Trials of a minibinder against a HIT domain-containing protein

The target is a HIT domain-containing protein from Pseudomonadota, with the sequence: MTDCFVCTKHKTLSPDLAMNIDGYNDFVVAHAPDRTADSTNLIGTLIIEPRVHVQNWSELNPQQAAQLWSLIGRVTGTLYAHSQIEHVYTWVFGDAVSHLHVWLMPRYKGTPREYWGIKVSEWPEAPKGGQVQMASFIKELNALTSKAETA

The starting binder is: MSEKERLKKSYEELVEKYGEYEGAQKALFRVEEYLFYAEDIPIERENKKLIKILKEAVEELKKLVEKYKKQQ

All structures and binding effects here are computed, and none has been measured.

Trial 1. What do R6E, R30K and E44T do to the starting design, our baseline? In the binder's first helix R6 touches the target's T36, in the second R30 lies against the target's R35, and in the following loop E44 forms a salt bridge with R35.

Prediction: The swaps are predicted to be about neutral and are not kept. E6 only grazes the target and T44 makes no lasting contact. K30 lies along the target's D34, R35 and T36, pairing with D34, while the binder's E3 now pairs with R35. Gains and losses may cancel.

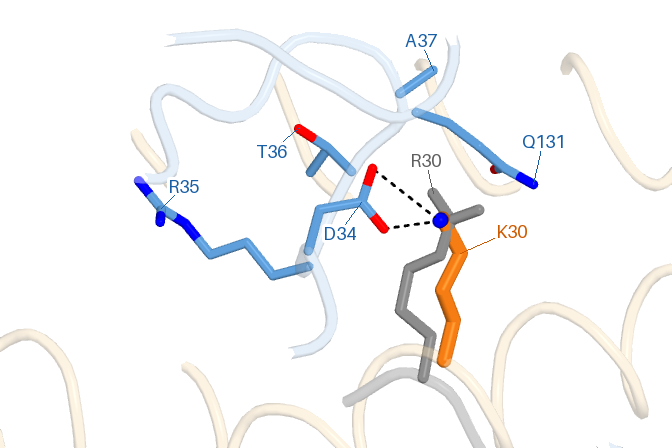
R30K near the target's D34, R35 and T36, with the old side chain gray, the new one orange and target residues blue. Only one of the repeated predictions is pictured each time, with dashes for its possible hydrogen bonds; some don't hold up in repeat predictions, and the text doesn't count them.

Trial 2. What about Y34Q, E39I and D40N, all in the second helix? Y34 rests on the target's R35 and E39 brushes its A96. D40 hydrogen-bonds to the target's H101 and to the backbone of its G94–V97 loop.

Prediction: This is expected to hurt badly, and no reliable complex emerges. Backbone NH groups suit a negatively charged partner, so neutralizing D40 is a plausible cause, though the other swaps may contribute.

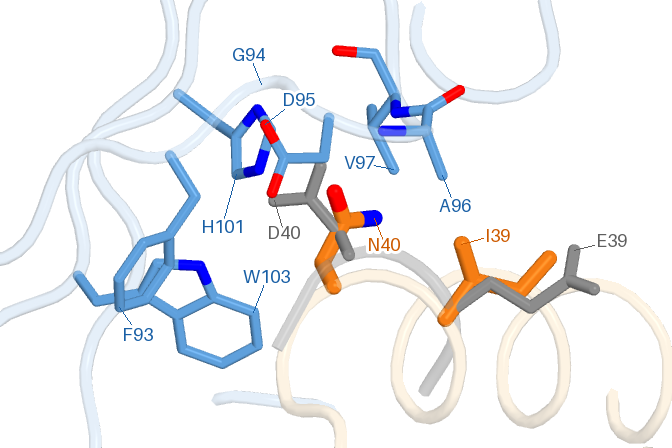
D40N and E39I laid onto the baseline pose, beside the target's F93–V97 and H101.

Trial 3. How does the binder fare with S10G, E32D and E33L? S10, in the first helix, meets the target's T36 and A37. E32 and E33 both touch the target's F5, and E33 also reaches its P33 and forms a salt bridge with its K9.

Prediction: The variant is inferior by the score, and its placement is uncertain. Glycine and aspartate both tend to weaken helices, which could matter here.

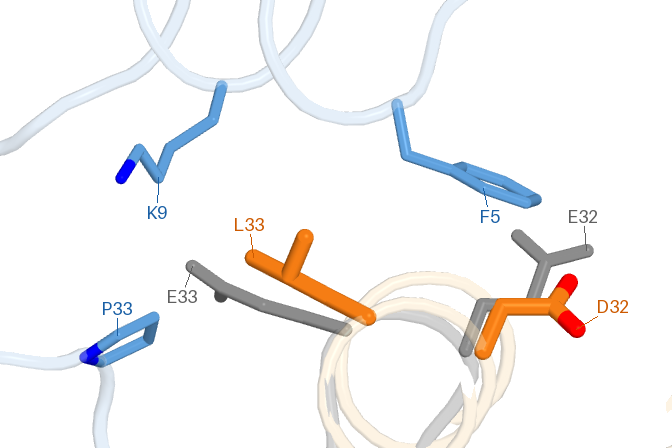
E33L and E32D with the target's F5, K9 and P33.

Trial 4. What follows from Y34E, D40E and P42R? Y34 contacts the target's R35, D40 bonds to its G94–V97 loop, and P42, ending the binder's second helix, sits against the target's F93.

Prediction: The set is predicted to be strongly deleterious, leaving no trustworthy pose. Glutamate preserves the charge at position 40, but its extra length may misplace the carboxylate. Two ring contacts are altered too, so the cause is unsettled.

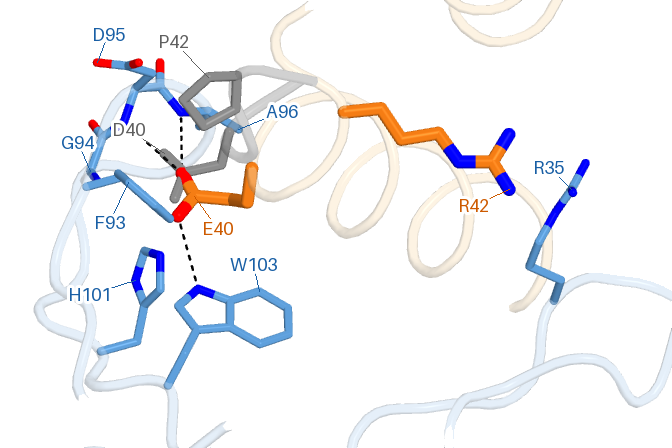
D40E and P42R with the target's R35, F93–A96 and H101.

Trial 5. Suppose the swaps are S10E, E39Q and D40Q? They replace the serine beside the target's T36 and A37, the glutamate skimming its A96, and the aspartate bonded to its loop backbone and H101.

Prediction: They are expected to reduce affinity sharply, and the model cannot settle on a binding mode. Glutamine is both longer than aspartate and uncharged, so it may suit the loop poorly on both counts.

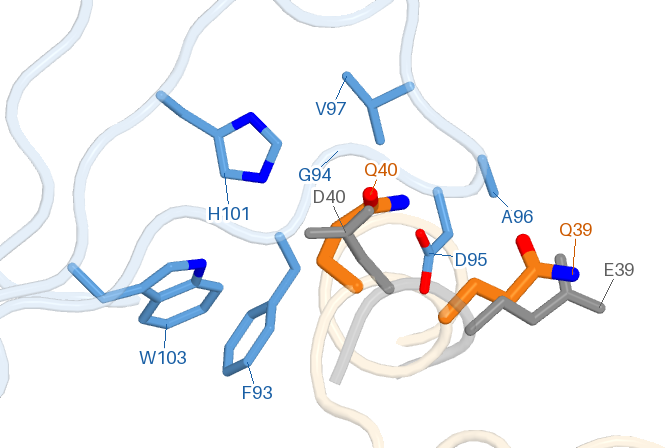
D40Q and E39Q beside the target's F93–V97 and H101.

Trial 6. How do S10E, D40N and I41Y combine? S10 touches the target's T36 and A37, D40 engages its G94–V97 loop, and I41 leans on W103 in a target strand.

Prediction: The combination is predicted to be very harmful, with no dependable docking. Asparagine is close to aspartate in size, so a second large drop with D40N hints that the charge matters. The bulkier Y41 could add crowding.

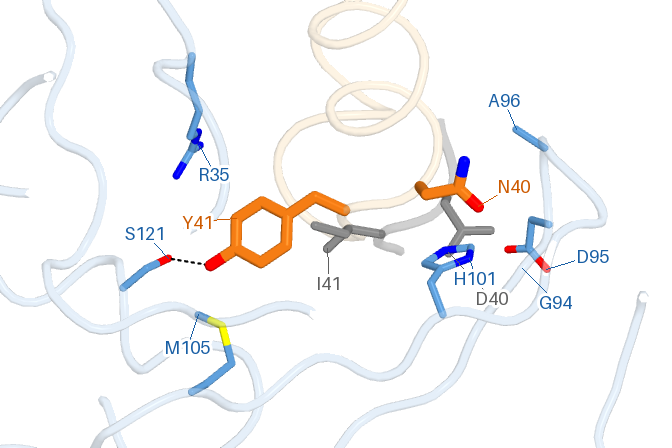
D40N and I41Y with the target's G94–A96, H101, M105 and S121.

Trial 7. What is the effect of S10F, E32I and D40H? S10 lies by the target's T36 and A37, E32 by its F5, and D40 against its loop backbone and H101.

Prediction: This variant is far inferior by the score and cannot be placed with confidence. A bulky, mostly neutral histidine ring probably cannot reproduce the hydrogen bonds of a compact carboxylate.

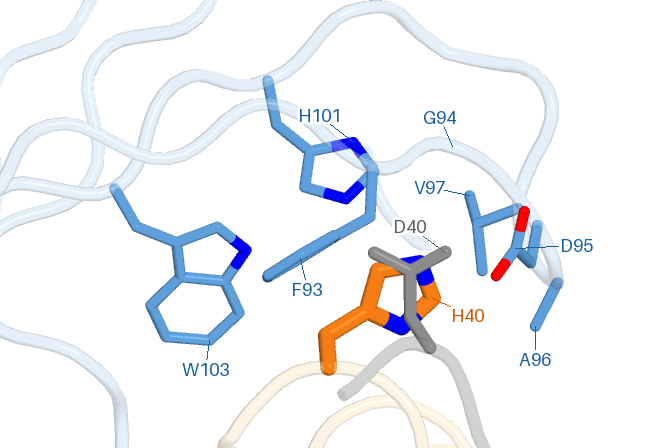
D40H near the target's F93–V97, H101 and W103.

Trial 8. What happens with F36V, Y37V and E39F? F36 covers the target's F5, V6 and V97. Y37 nestles among the target's P33, I47, H101 and W103 and hydrogen-bonds to its K9 and E49. E39 only skims A96.

Prediction: A large loss of affinity is expected, and the complex is left undefined. Valine lacks the reach of either ring and favors helices less, so much of the central packing probably disappears.

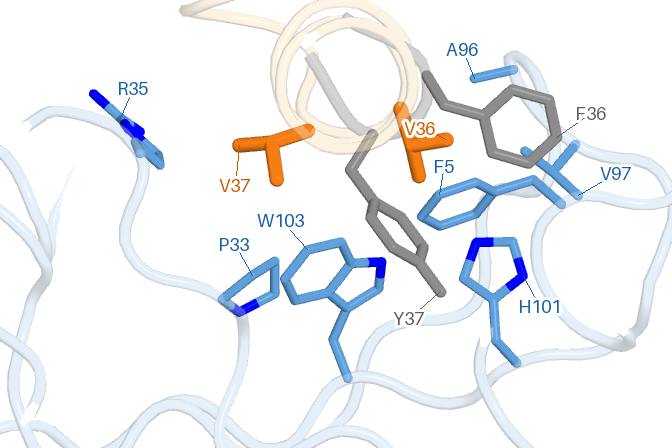
Y37V and F36V with the target's F5, P33, V97, H101 and W103.

Trial 9. Where do R30A, E33V and P42V lead? R30 touches the target's R35, E33 meets its F5, P33 and K9, and P42 meets its F93.

Prediction: The swaps are expected to hurt greatly, and no credible pose results. Alanine and valine may be too short to reach the surfaces that positions 30 and 33 covered, but the individual effects cannot be separated.

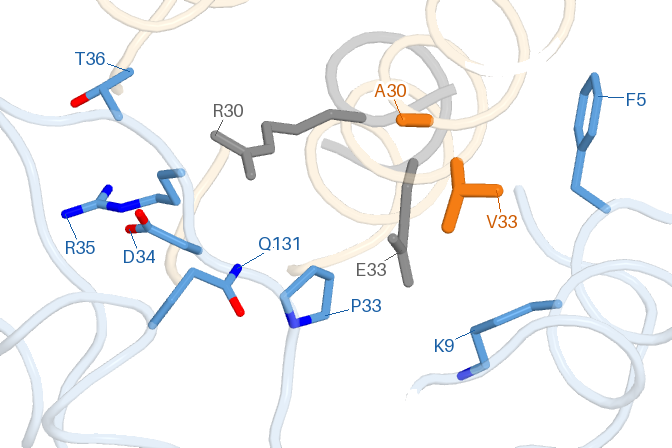
E33V and R30A with the target's F5, K9 and P33–T36.

Trial 10. What comes of E32T, E39Y and R45P? E32 touches the target's F5 and E39 grazes its A96, while R45, in the binder's loop, forms a salt bridge with the target's D95.

Prediction: These are predicted to be deleterious, with the binder's position in doubt. Proline removes the positive charge and restricts the backbone, and either effect could contribute.

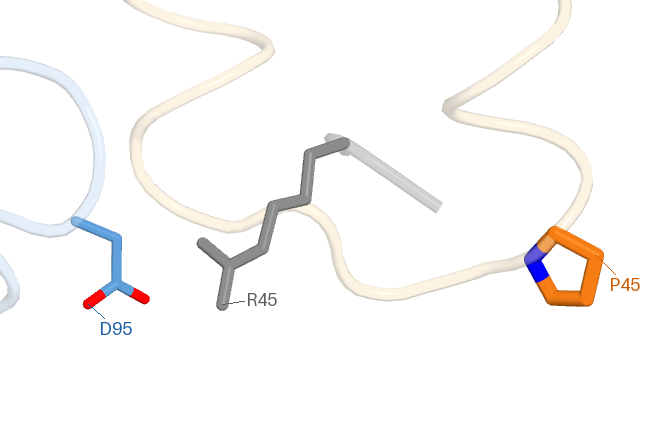
R45P laid onto the baseline pose, near the target's D95.

Trial 11. How about L7R, E13D and P42Q? L7 and E13, in the first helix, make only glancing contact with the target's R35–A37, and P42 rests on its F93.

Prediction: The changes are expected to reduce affinity, and no clear pose is found. So few contacts are at stake that they do not readily explain the result.

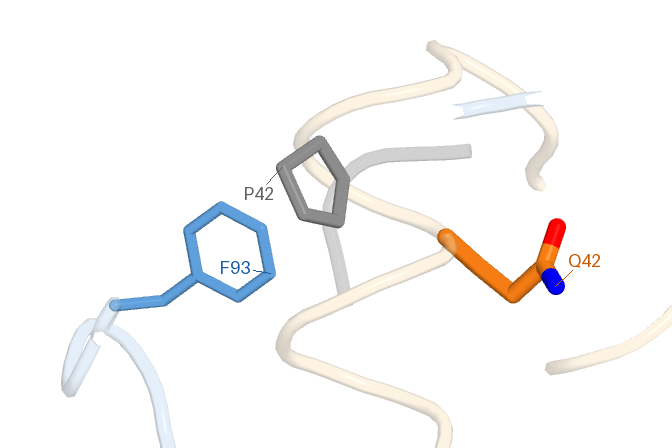
P42Q next to the target's F93.

Trial 12. What do E32Q, E33F and R45K bring? E32 touches the target's F5, E33 contacts its F5 and P33 and pairs with its K9, and R45 pairs with its D95.

Prediction: The variant is far superior by the score and becomes the baseline. F33 spreads across the target's F5, A32, P33, R35 and I47, while Q32 and K45 keep their predecessors' contacts. The binder's F29 gains the target's P33, and F36 gains A96 and H101. Some contacts go, including the salt bridge at position 33, Y37's bond to the target's K9, and the pairing of the binder's K9 with the target's D38. Burying a ring in this largely nonpolar patch likely outweighs those losses, although F33 is not tested alone.

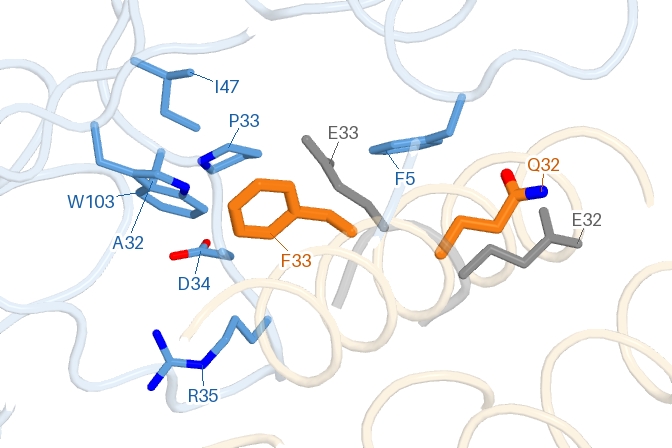
E33F and E32Q with the target's F5, A32, P33, R35 and I47.

Trial 13. Starting from this baseline, what do F33I, E39F and I43L do? F33 occupies the patch around the target's F5, P33 and I47, E39 now touches its A96, and I43, in the binder's loop, contacts the target's I118 and K119.

Prediction: They are predicted to be highly harmful, and the pose becomes unreliable. Together with the leucine and valine trials, this suggests that position 33 needs a broad, flat ring and that hydrophobicity alone is not enough.

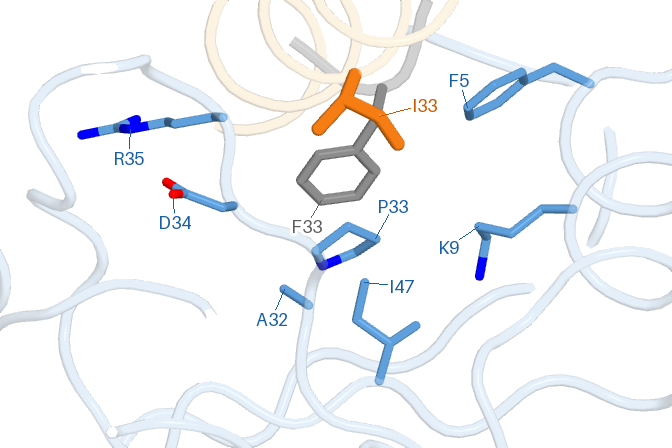
F33I with the target's F5, A32, P33, R35 and I47.

Trial 14. How do I41Y, I43E and K45R play out? I41 sits among the target's W91, F93 and W103, I43 touches its I118 and K119, and K45 pairs with its D95.

Prediction: A steep fall in affinity is expected. Y41 keeps W91 and reaches I118, bonding to its backbone, but gives up F93 and W103. E43 retains the old contacts yet brings negative charge near the target's E122, and R45 preserves the salt bridge. Lost aromatic packing and charge repulsion are the likely costs.

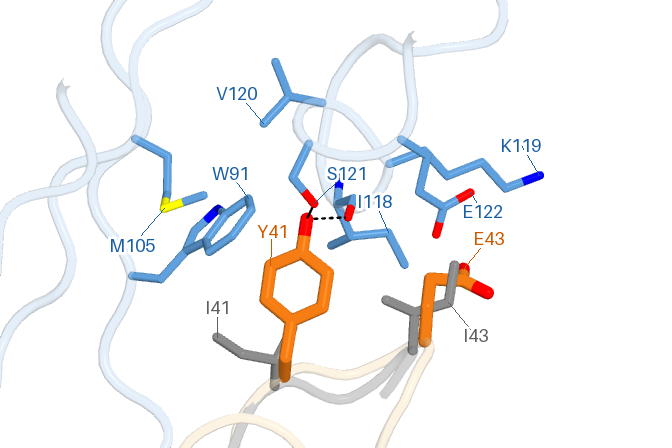
I41Y and I43E with the target's W91, M105 and I118–E122.

Trial 15. What results from F33E, E39Y and D40L? F33 covers the target's F5 and P33, and E39 touches its A96. D40 here bonds to the target's G94–A96 backbone, H101 and W103.

Prediction: The variant is markedly inferior by the score, with no convincing complex. It restores the starting glutamate at position 33 and leaves position 40 without a hydrogen-bonding side chain, probably weakening both sites.

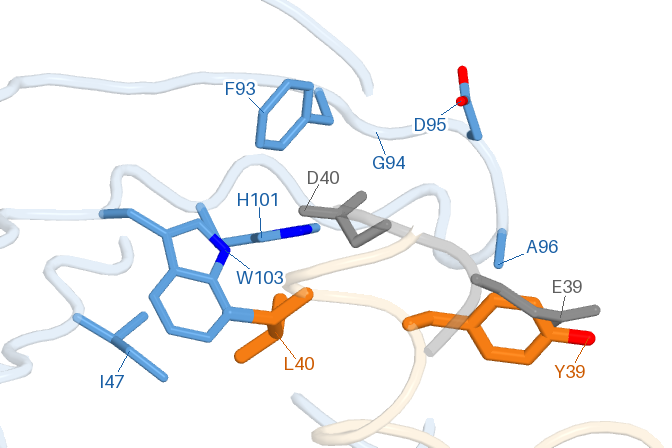
D40L and E39Y with the target's F93–A96, H101 and W103.

Trial 16. What if the binder takes F29W, D40S and I43F? F29 lies on the target's F5, K9 and P33, D40 bonds to its loop, H101 and W103, and I43 meets its I118 and K119.

Prediction: These swaps are expected to hurt severely, and the binding mode is unresolved. Serine can hydrogen-bond but lacks aspartate's charge and reach. The two enlarged side chains may also fit poorly.

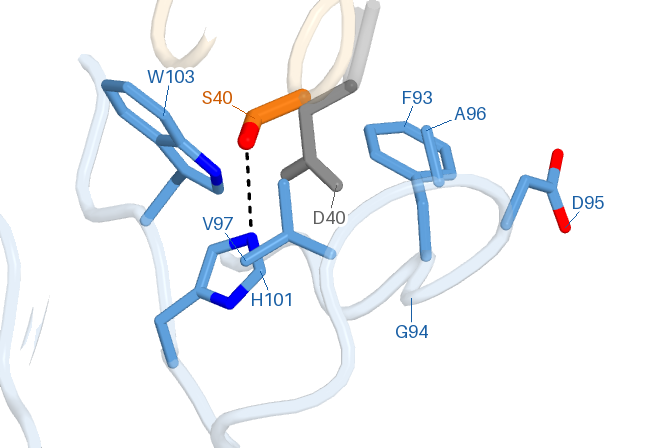
D40S beside the target's F93–V97, H101 and W103.

Trial 17. What is the outcome of F33Y, I41M and I43A? F33 touches the target's F5, A32, P33, R35 and I47, I41 its W91, F93 and W103, and I43 its I118 and K119.

Prediction: The set is predicted to be deleterious. Y33 bonds to the target's H31 backbone and touches its K9, but leaves A32 and R35. M41 trades F93 for M105, and A43 touches only E122. The binder's F29 also loses the target's P33, and D40 loses its bond to G94. The added hydroxyl may shift the ring and its neighbors, though the methionine could do so too.

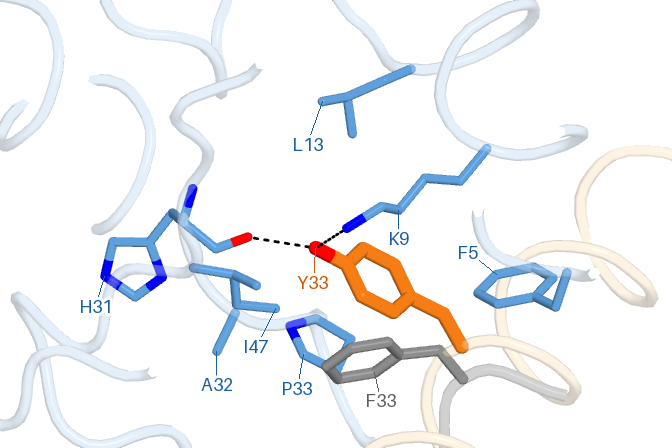
F33Y with the target's F5, K9, H31, P33 and I47.

Trial 18. How does the baseline respond to P42Y, I43A and E44Y? P42 contacts the target's F93 and I118, I43 its I118 and K119, and E44 sits near the like-charged E122 of the target.

Prediction: The swaps are expected to enhance affinity, and this variant becomes the baseline. Y44 takes over the contact with I118 and K119 and hydrogen-bonds to E122, while Y42 only grazes the target and A43 has no persistent contact. The binder's K45 now pairs with E122 and Y37 bonds to the target's S121, although F36 loses A96 and D40 loses its backbone bonds to D95 and A96. Replacing repulsion with attraction near E122 plausibly explains the gain, but the swaps are not tested separately.

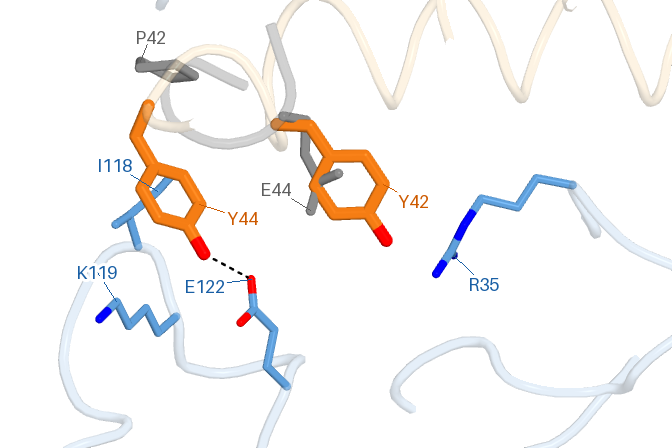
E44Y and P42Y with the target's R35, I118, K119 and E122, the old binder laid onto the new pose.

Trial 19. What do F29Y, Y34W and D40R do? F29 covers the target's F5, K9, T12 and P33, Y34 lies along its R35 and T36, and D40 bonds to its H101 and W103.

Prediction: They are predicted to be very harmful, with no reliable placement, and are dropped. A long, positive arginine probably cannot serve a site that accommodates a short acid.

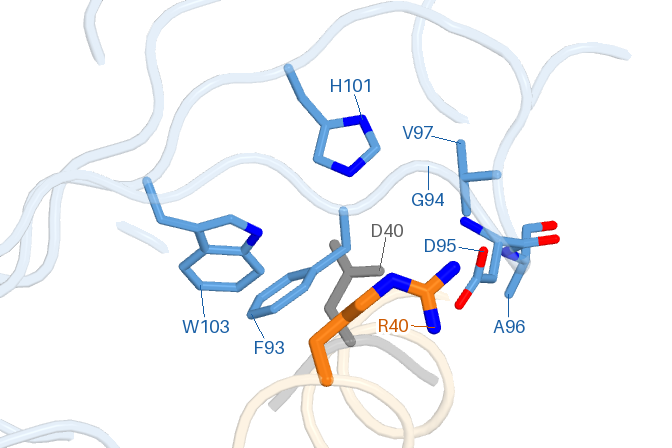
D40R near the target's F93–V97, H101 and W103.

The best design overall is that of trial 18, carrying E32Q, E33F, P42Y, I43A, E44Y and R45K. It is far superior to the start by the score, and its interface is modelled with confidence. Its sequence is: MSEKERLKKSYEELVEKYGEYEGAQKALFRVQFYLFYAEDIYAYKENKKLIKILKEAVEELKKLVEKYKKQQ

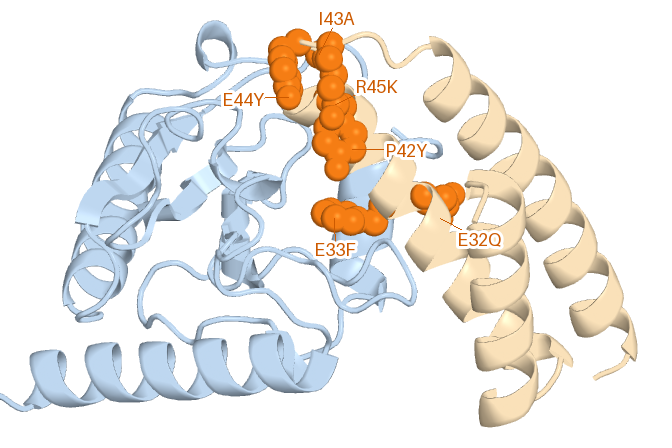
The final complex, with the target pale blue, the binder pale orange and side chains that differ from the start as orange spheres.

What does this target want from a binder? The predictions favor a helix with an aromatic face: F29, F33 and F36 around the target's F5, with F33 reaching P33 and I47, and Y37 against R35 and W103. They favor isoleucine at position 41 against the target's W91 and W103, and a short acid at position 40 bonding to its H101 and W103. Every variant that replaces D40 is predicted to be much worse, although each carries other swaps as well.

At the edges, the predictions favor R30 and Y34 along the target's D34–T36 stretch, a tyrosine at position 44 against its I118 and K119, and a positive residue at position 45 within reach of its D95 or E122. They argue against aliphatic side chains at position 33, shrinking the rings at 36 and 37, tyrosine at 41, and acids near the target's E122. Because the swaps come in groups, each of these preferences is an inference.